Biochemist: The target is the CATRA-Associated Small Protein domain-containing protein from an unclassified Actinomadura, possibly just one domain of it: MPSTAGPRRARRKADMVLREVPGRELPADAWPRVAELVEALGRALGGPDPDAVLRAAAGLAAASAPRVTRIRGGDPPVPCPPAVRERVNVLVHELSRWDEAPAVPGADGGAGPGFAPGGARER

The starting design is a 72-residue minibinder: SPKMKRIFKRIIIDYRKAGYSDEAIKSAQKNAFVDNVPDEMSDKDFKKEFKKSEKEFEKDLEKAKKREARRQ

Predicted starting complex, target first:
Amino acid sequence: MPSTAGPRRARRKADMVLREVPGRELPADAWPRVAELVEALGRALGGPDPDAVLRAAAGLAAASAPRVTRIRGGDPPVPCPPAVRERVNVLVHELSRWDEAPAVPGADGGAGPGFAPGGARER
Amino acid sequence: SPKMKRIFKRIIIDYRKAGYSDEAIKSAQKNAFVDNVPDEMSDKDFKKEFKKSEKEFEKDLEKAKKREARRQ
């Protein structure tokens, strides 16, 4: 699925989606998938491809979104589990450091401030 | 921006009518903001404008809710 969004928009979407996760209330069985998608987004943020970031952010947004008419839904929602909250907070903190660091002149698309372009995070 | 204010007003009207929660409506505004700012906006300016936009949108959302409550 192609997207032409630049690396700044990809990073900004990731930040926005991540910051919303800790305040969500979701069915208990939704949180494991949300946790997986937080990790997938973290991996994409460490890589060189803004489209991968956008896809991971979109997946996380969908998995953590309030359902249409959520308050009237079936299963009672529960707050974000501490382990997921902590992981999200780490990623958000790293993203805020990227925003604070002055951009190195000549930074290319696909990398945020403070990461090497084309670098890959180890898993 | 006037274009972005129109988009936000439409989000409030359409999403309230469709029964979306306040949290979904706020998420839609944030997503629209990111889609509608120039890519070349500095991160410092983006953070500042994003925060202003959130505050202003929350006020507009509460105003719309009060108008609806008085009409019921």

Where do they meet?

Structural biologist: The site includes a basic helical stretch of the target carrying R8, R9, R12 and K13, then M16 and E20, with D99 also in a helix and R24, P66 and V68 in loops. The binder faces it mainly with helix 2, the following loop and helix 3. All the structures and binding effects here come from computation, not measurement. Each mutant is compared with the template, meaning the best design so far.

Biochemist: Is predicted binding lower or higher after the binder mutation D43M?

Structural biologist: Much lower. D43, in helix 3, forms salt bridges with the target's R11 and R12, although it also lies against the like-charged D99. With methionine there, the binder has no reliable placement. That suggests the bridges are worth more than relief from the repulsion.

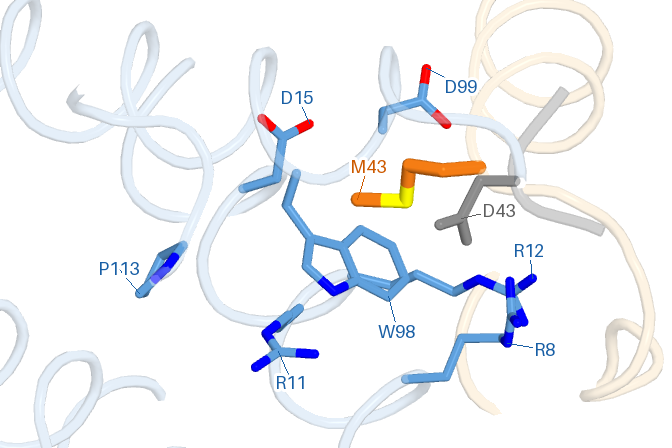
D43M near target R11, R12 and D99, with the old side chain gray, the new one orange and target residues blue. Dashes in these pictures mark polar contacts in a single prediction; only those that persist from model to model count as bonds in the text.

Biochemist: Would E40A be a gain or a loss for binding?

Structural biologist: Neither one, by the prediction. This loop residue hydrogen-bonds to the target's R8 through its own backbone, and alanine does the same, so the side chain appears dispensable. The template keeps E40.

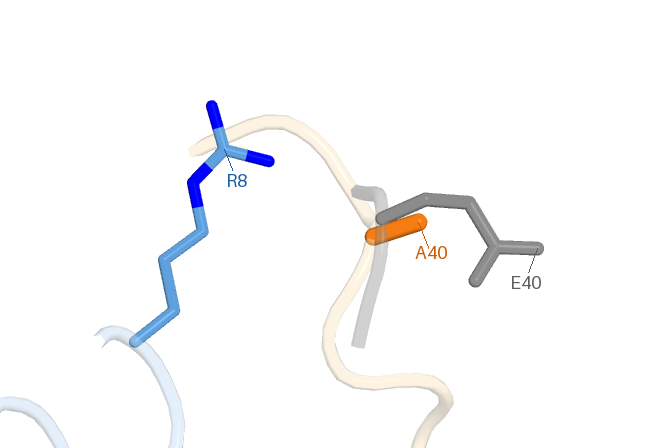
E40A beside target R8.

Biochemist: Does the E23D mutant show enhanced predicted affinity over the template?

Structural biologist: No, comparable. E23, in helix 2, rests on the target's P66 and forms a salt bridge with its R24. The shorter aspartate keeps the P66 contact and gives up the bridge, at no evident cost here. E23 stays.

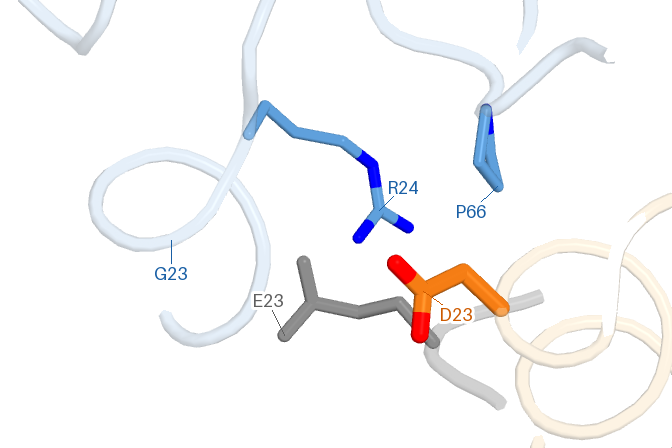
E23D near target R24 and P66.

Biochemist: Quick sanity check on K30M: gain, loss, or wash?

Structural biologist: A predicted loss. K30, in helix 2, lies against the target's M16 and pairs with its E20. Methionine preserves the M16 contact but cannot form the salt bridge, so nonpolar contact alone seems insufficient.

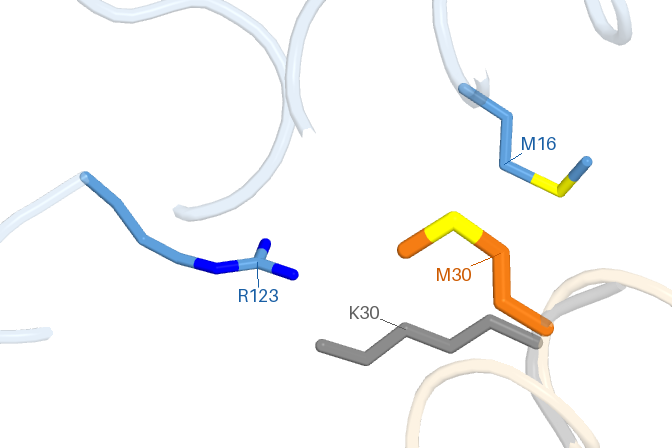
K30M near target M16 and R123, with the old binder laid onto the new pose.

Biochemist: I'm thinking about F46W. Worth it?

Structural biologist: Probably not; binding is predicted to fall. F46, in helix 3, sits against the target's R12, and aromatic rings often suit arginine's flat, charged end. Tryptophan touches R12 too, so the contacts don't explain the drop.

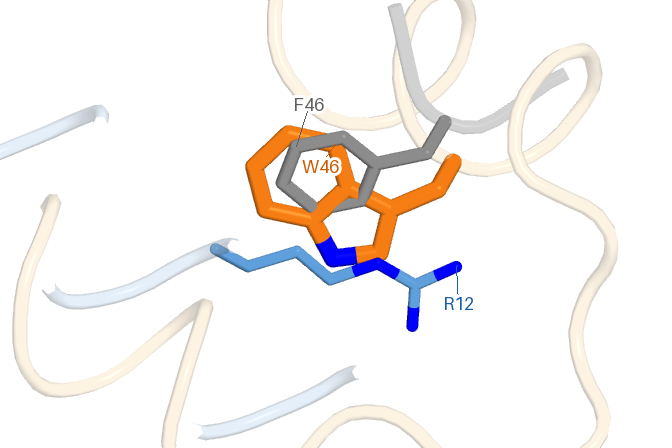
F46W beside target R12.

Biochemist: True or false: the D35E mutant binds less tightly than the template.

Structural biologist: False; predicted binding is roughly equal. D35, in helix 2, forms salt bridges with the target's R9 and K13. Glutamate retains only the K13 bridge, hinting that the R9 pairing is expendable. The template is unchanged.

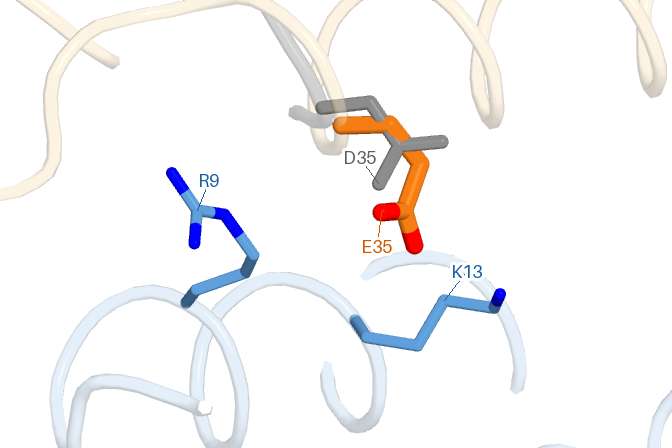
D35E near target R9 and K13.

Biochemist: Is binding lower or higher after F46L?

Structural biologist: Lower, as modelled. Leucine still meets the target's R12, but without an aromatic face, which may matter. Elsewhere, binder Y20 trades its contact with target V68 for a hydrogen bond to R67, and binder E40 loses its backbone bond to target R8, so the cost may not be purely local.

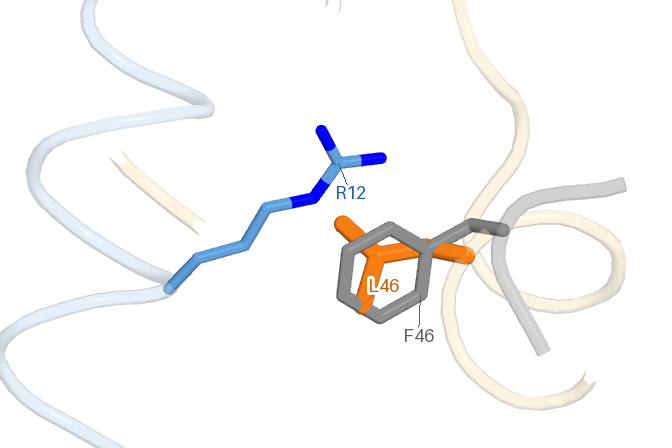
F46L beside target R12, with the old binder laid onto the new pose.

Biochemist: Would S21Y be a gain or a loss?

Structural biologist: Neither is predicted. S21, in a binder loop, only grazes the target's P66. Tyrosine lies against the target's R67 and R70 and hydrogen-bonds to the R70 backbone. The added contacts bring no benefit, for no obvious reason, and S21 stays.

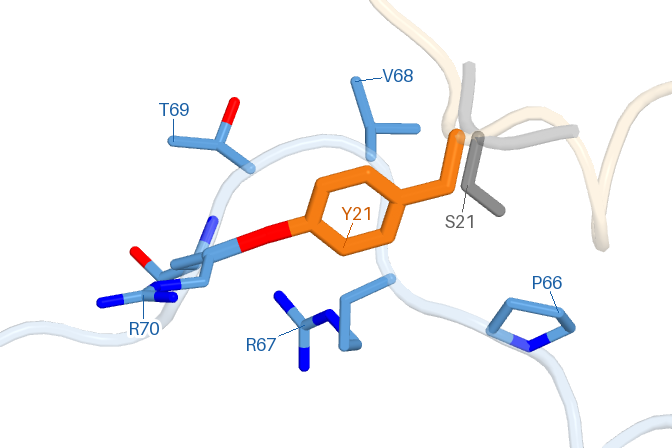
S21Y near target P66, R67 and R70.

Biochemist: Does the D39E mutant show enhanced affinity over the template?

Structural biologist: Yes, predicted affinity is enhanced. D39, in the loop after helix 2, hydrogen-bonds through its backbone to the target's R8. Glutamate nestles against the target's G6 and R8 and hydrogen-bonds to the backbone of R8 and R9. Its extra methylene probably lets the carboxylate reach backbone amides near the start of that helix, a favorable place for negative charge. D39E joins the template.

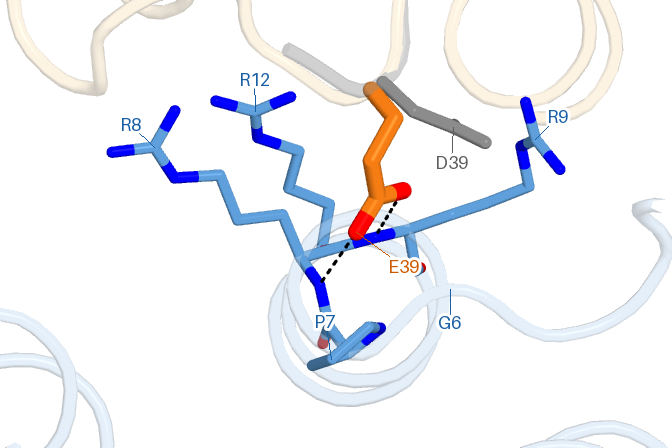
D39E near target G6, R8 and R9.

Biochemist: Quick check on E23N: gain, loss, or wash?

Structural biologist: A computed loss. In this template, E23 leans on the target's R24 and P66 and forms a salt bridge with R24. Asparagine, shorter and neutral, holds no lasting contact with the target, so it may lack both the reach and the charge.

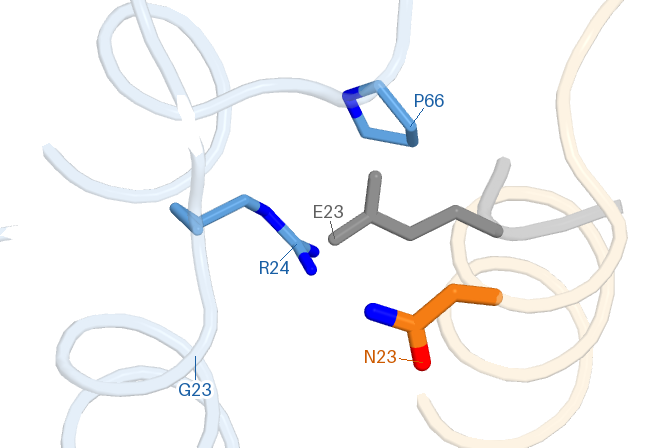
E23N near target R24 and P66.

Biochemist: What about E23D, now on the template carrying E39? Worth it?

Structural biologist: Probably not; binding is expected to fall. Aspartate loses the target's R24 and only brushes its P66, and the binder shifts position. Since the charge is conserved, length seems to matter here. The same mutation is neutral in the starting design, so tolerance can depend on the rest of the binder.

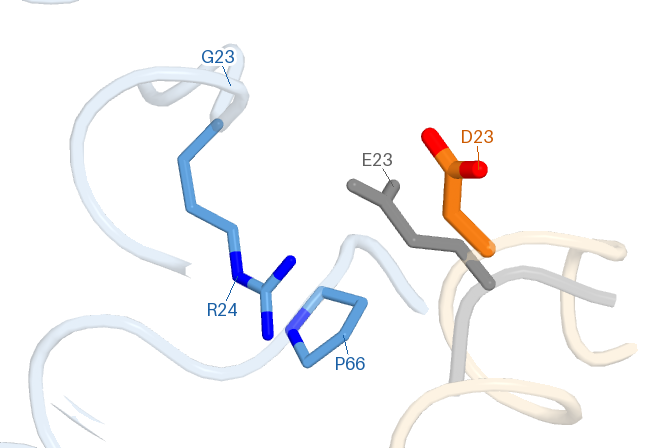
E23D near target G23, R24 and P66.

Biochemist: True or false: the K30Q mutant binds less tightly than the template.

Structural biologist: True, it is predicted to bind far less tightly. Glutamine scarcely reaches the target's M16 and E20, whereas lysine offers a hydrocarbon stem to the first and a positive charge to the second. Losing both roles plausibly accounts for the fall.

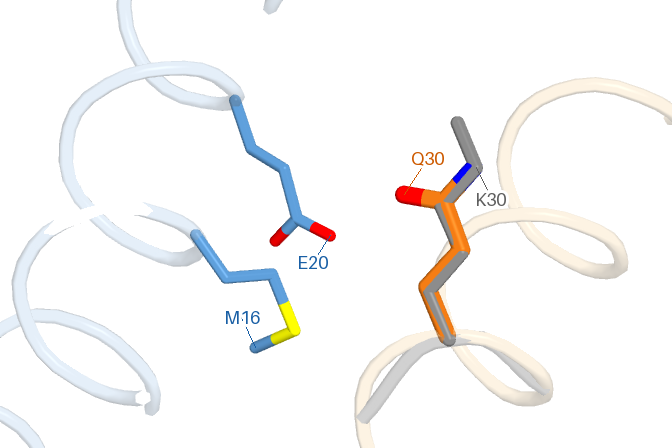
K30Q near target M16 and E20, with the old binder laid onto the new pose.

Biochemist: Is binding lower or higher after F46I?

Structural biologist: Much lower in the prediction. Isoleucine still contacts the target's R12, but the interface rearranges. Binder K30 loses its bridge to target E20, binder E40 its backbone bond to target R8, and binder Y20 moves from target V68 to A65. New backbone hydrogen bonds from binder A18 and G19 to target R67 and V68, respectively, apparently don't compensate. Phenylalanine's shape may help seat the whole binder.

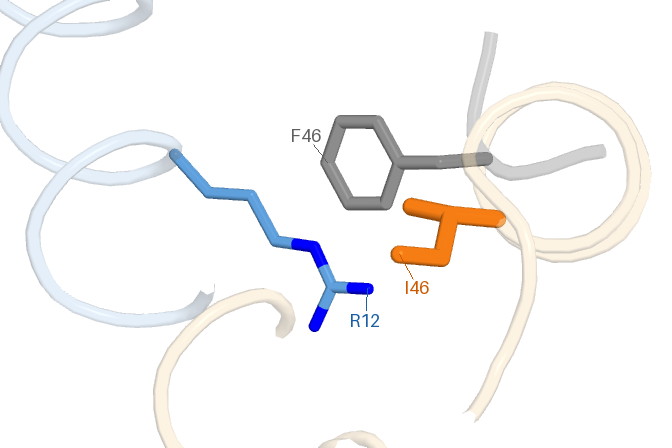
F46I beside target R12.

Biochemist: Would V34M be a gain or a loss?

Structural biologist: A predicted loss. V34, in helix 2, tucks against the target's R12 and K13. Methionine keeps both and also reaches M16, so the contacts alone don't explain it. Perhaps a compact side chain fits there more easily than a long, flexible one.

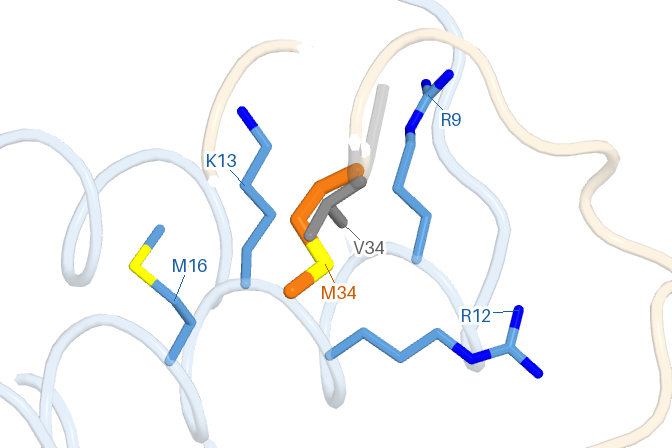
V34M near target R12, K13 and M16.

Biochemist: Does the D43Y mutant show enhanced affinity over the template?

Structural biologist: No, computed affinity is diminished. Tyrosine rests on the target's D99 without aspartate's charge repulsion, and binder P38 gains a backbone hydrogen bond to target R12. But the salt bridge to R12 is gone. As with methionine, removing the acid seems to cost more than it saves.

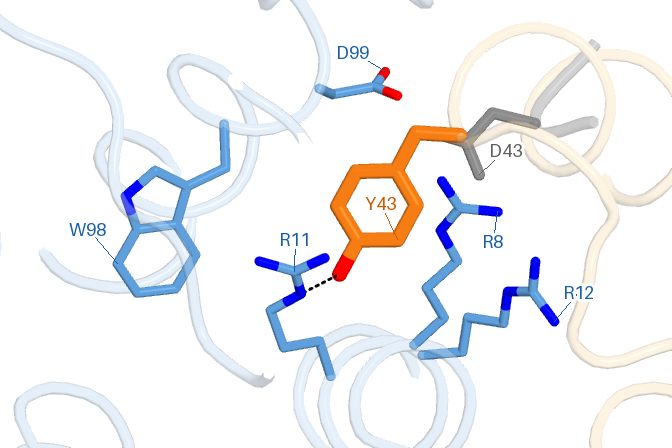
D43Y near target R12 and D99.

Biochemist: Quick check on D35W: gain, loss, or wash?

Structural biologist: A large predicted loss. In this template D35 pairs with the target's K13, and with tryptophan no dependable binding arrangement emerges. Given that glutamate is tolerated in the starting design, lost charge is a likely cause, though the ring's bulk could also contribute.

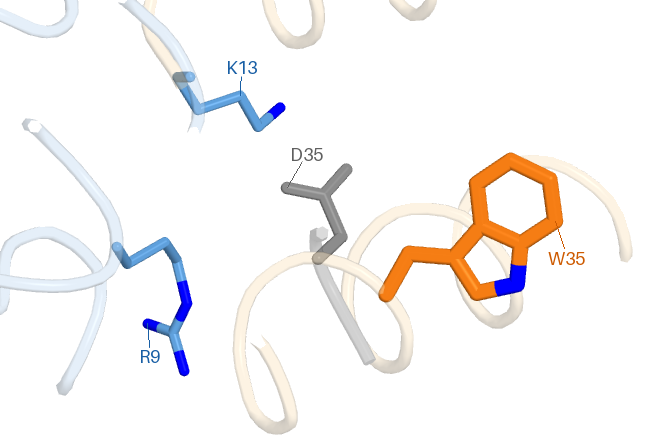
D35W near target R9 and K13, with the mutant laid onto the earlier design's pose.

Biochemist: I'm thinking about K30R. Worth it?

Structural biologist: Probably, yes. A gain in binding is predicted. Arginine keeps lysine's contact with the target's M16 and its bridge to E20, and now also lies against E20. Its broad guanidinium group may engage that acid more fully, apparently outweighing the nearby positive charge of target R24 and the loss of binder S27's hydrogen bond to R24. K30R joins the template.

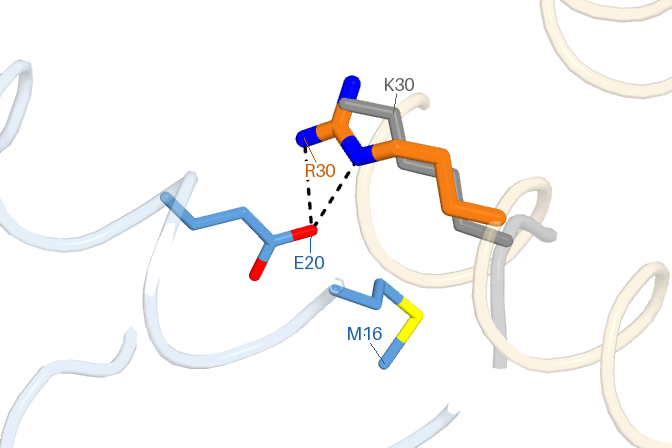
K30R near target M16 and E20.

Biochemist: True or false: the R30N mutant binds less tightly than the template.

Structural biologist: True, as modelled. Asparagine still touches the target's M16, and binder S27 regains its hydrogen bond to target R24, but the bridge and close fit with target E20 vanish. Together with methionine and glutamine, this points to a need for positive charge here. R30 stays.

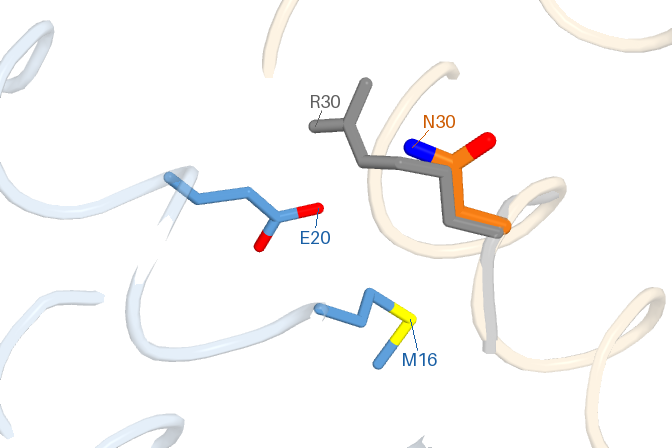
R30N near target M16 and E20.

Biochemist: Is binding lower or higher after E39R?

Structural biologist: It is predicted to be much lower. Glutamate hydrogen-bonds to the backbone of the target's R8 and R9, whereas the arginine mutant cannot be placed with any certainty. A positive side chain is probably repelled by this arginine-rich stretch, and it cannot accept hydrogen bonds as a carboxylate does. E39 stays.

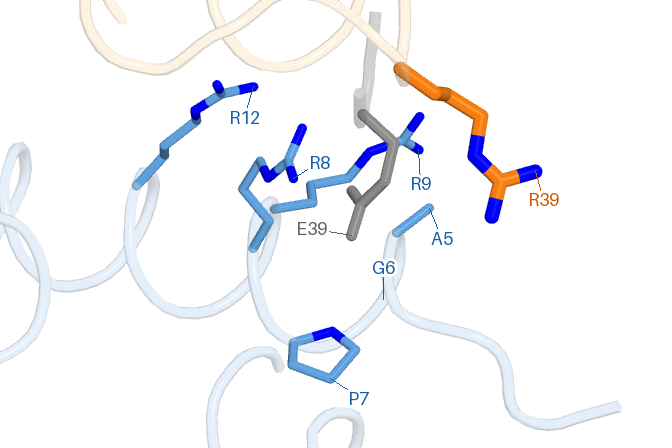
E39R near target G6, R8, R9 and R12.

Biochemist: Which design comes out best overall?

Structural biologist: The one carrying K30R+D39E, which has a confidently modelled interface and is predicted to bind far better than the start: SPKMKRIFKRIIIDYRKAGYSDEAIKSAQRNAFVDNVPEEMSDKDFKKEFKKSEKEFEKDLEKAKKREARRQ

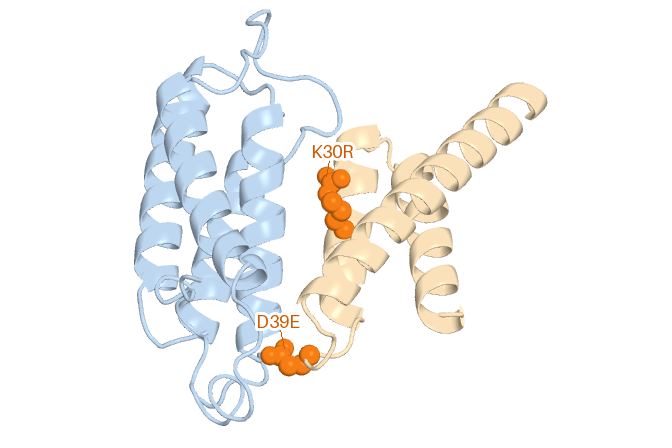
The final complex, with the target pale blue, the binder pale orange and the side chains of K30R+D39E as orange spheres.

Biochemist: So what does this target want from a binder?

Structural biologist: The predictions favor acids facing the target's basic helix. That means glutamate at binder position 39 to reach the backbone of R8 and R9, an acid at 35 for K13, and aspartate at 43, which bridges to R8 and R12 in the final design. Binder position 30 does best with a long, positive side chain, preferably arginine, spanning the target's M16 and E20. Against the target's R12, compact V34 and aromatic F46 beat every replacement tried. Glutamate is the safest choice at 23, beside the target's P66, although its bridge to R24 is absent from the final model.

The binder's S27, N31, K47 and the loop backbone at 37, 40 and 41 add polar contacts whose individual worth is untested, while the side chains at 21 and 40 show some latitude. The predictions argue against removing the charge at 30, 35 or 43, reversing it at 39, or choosing a larger side chain merely because it touches more of the target.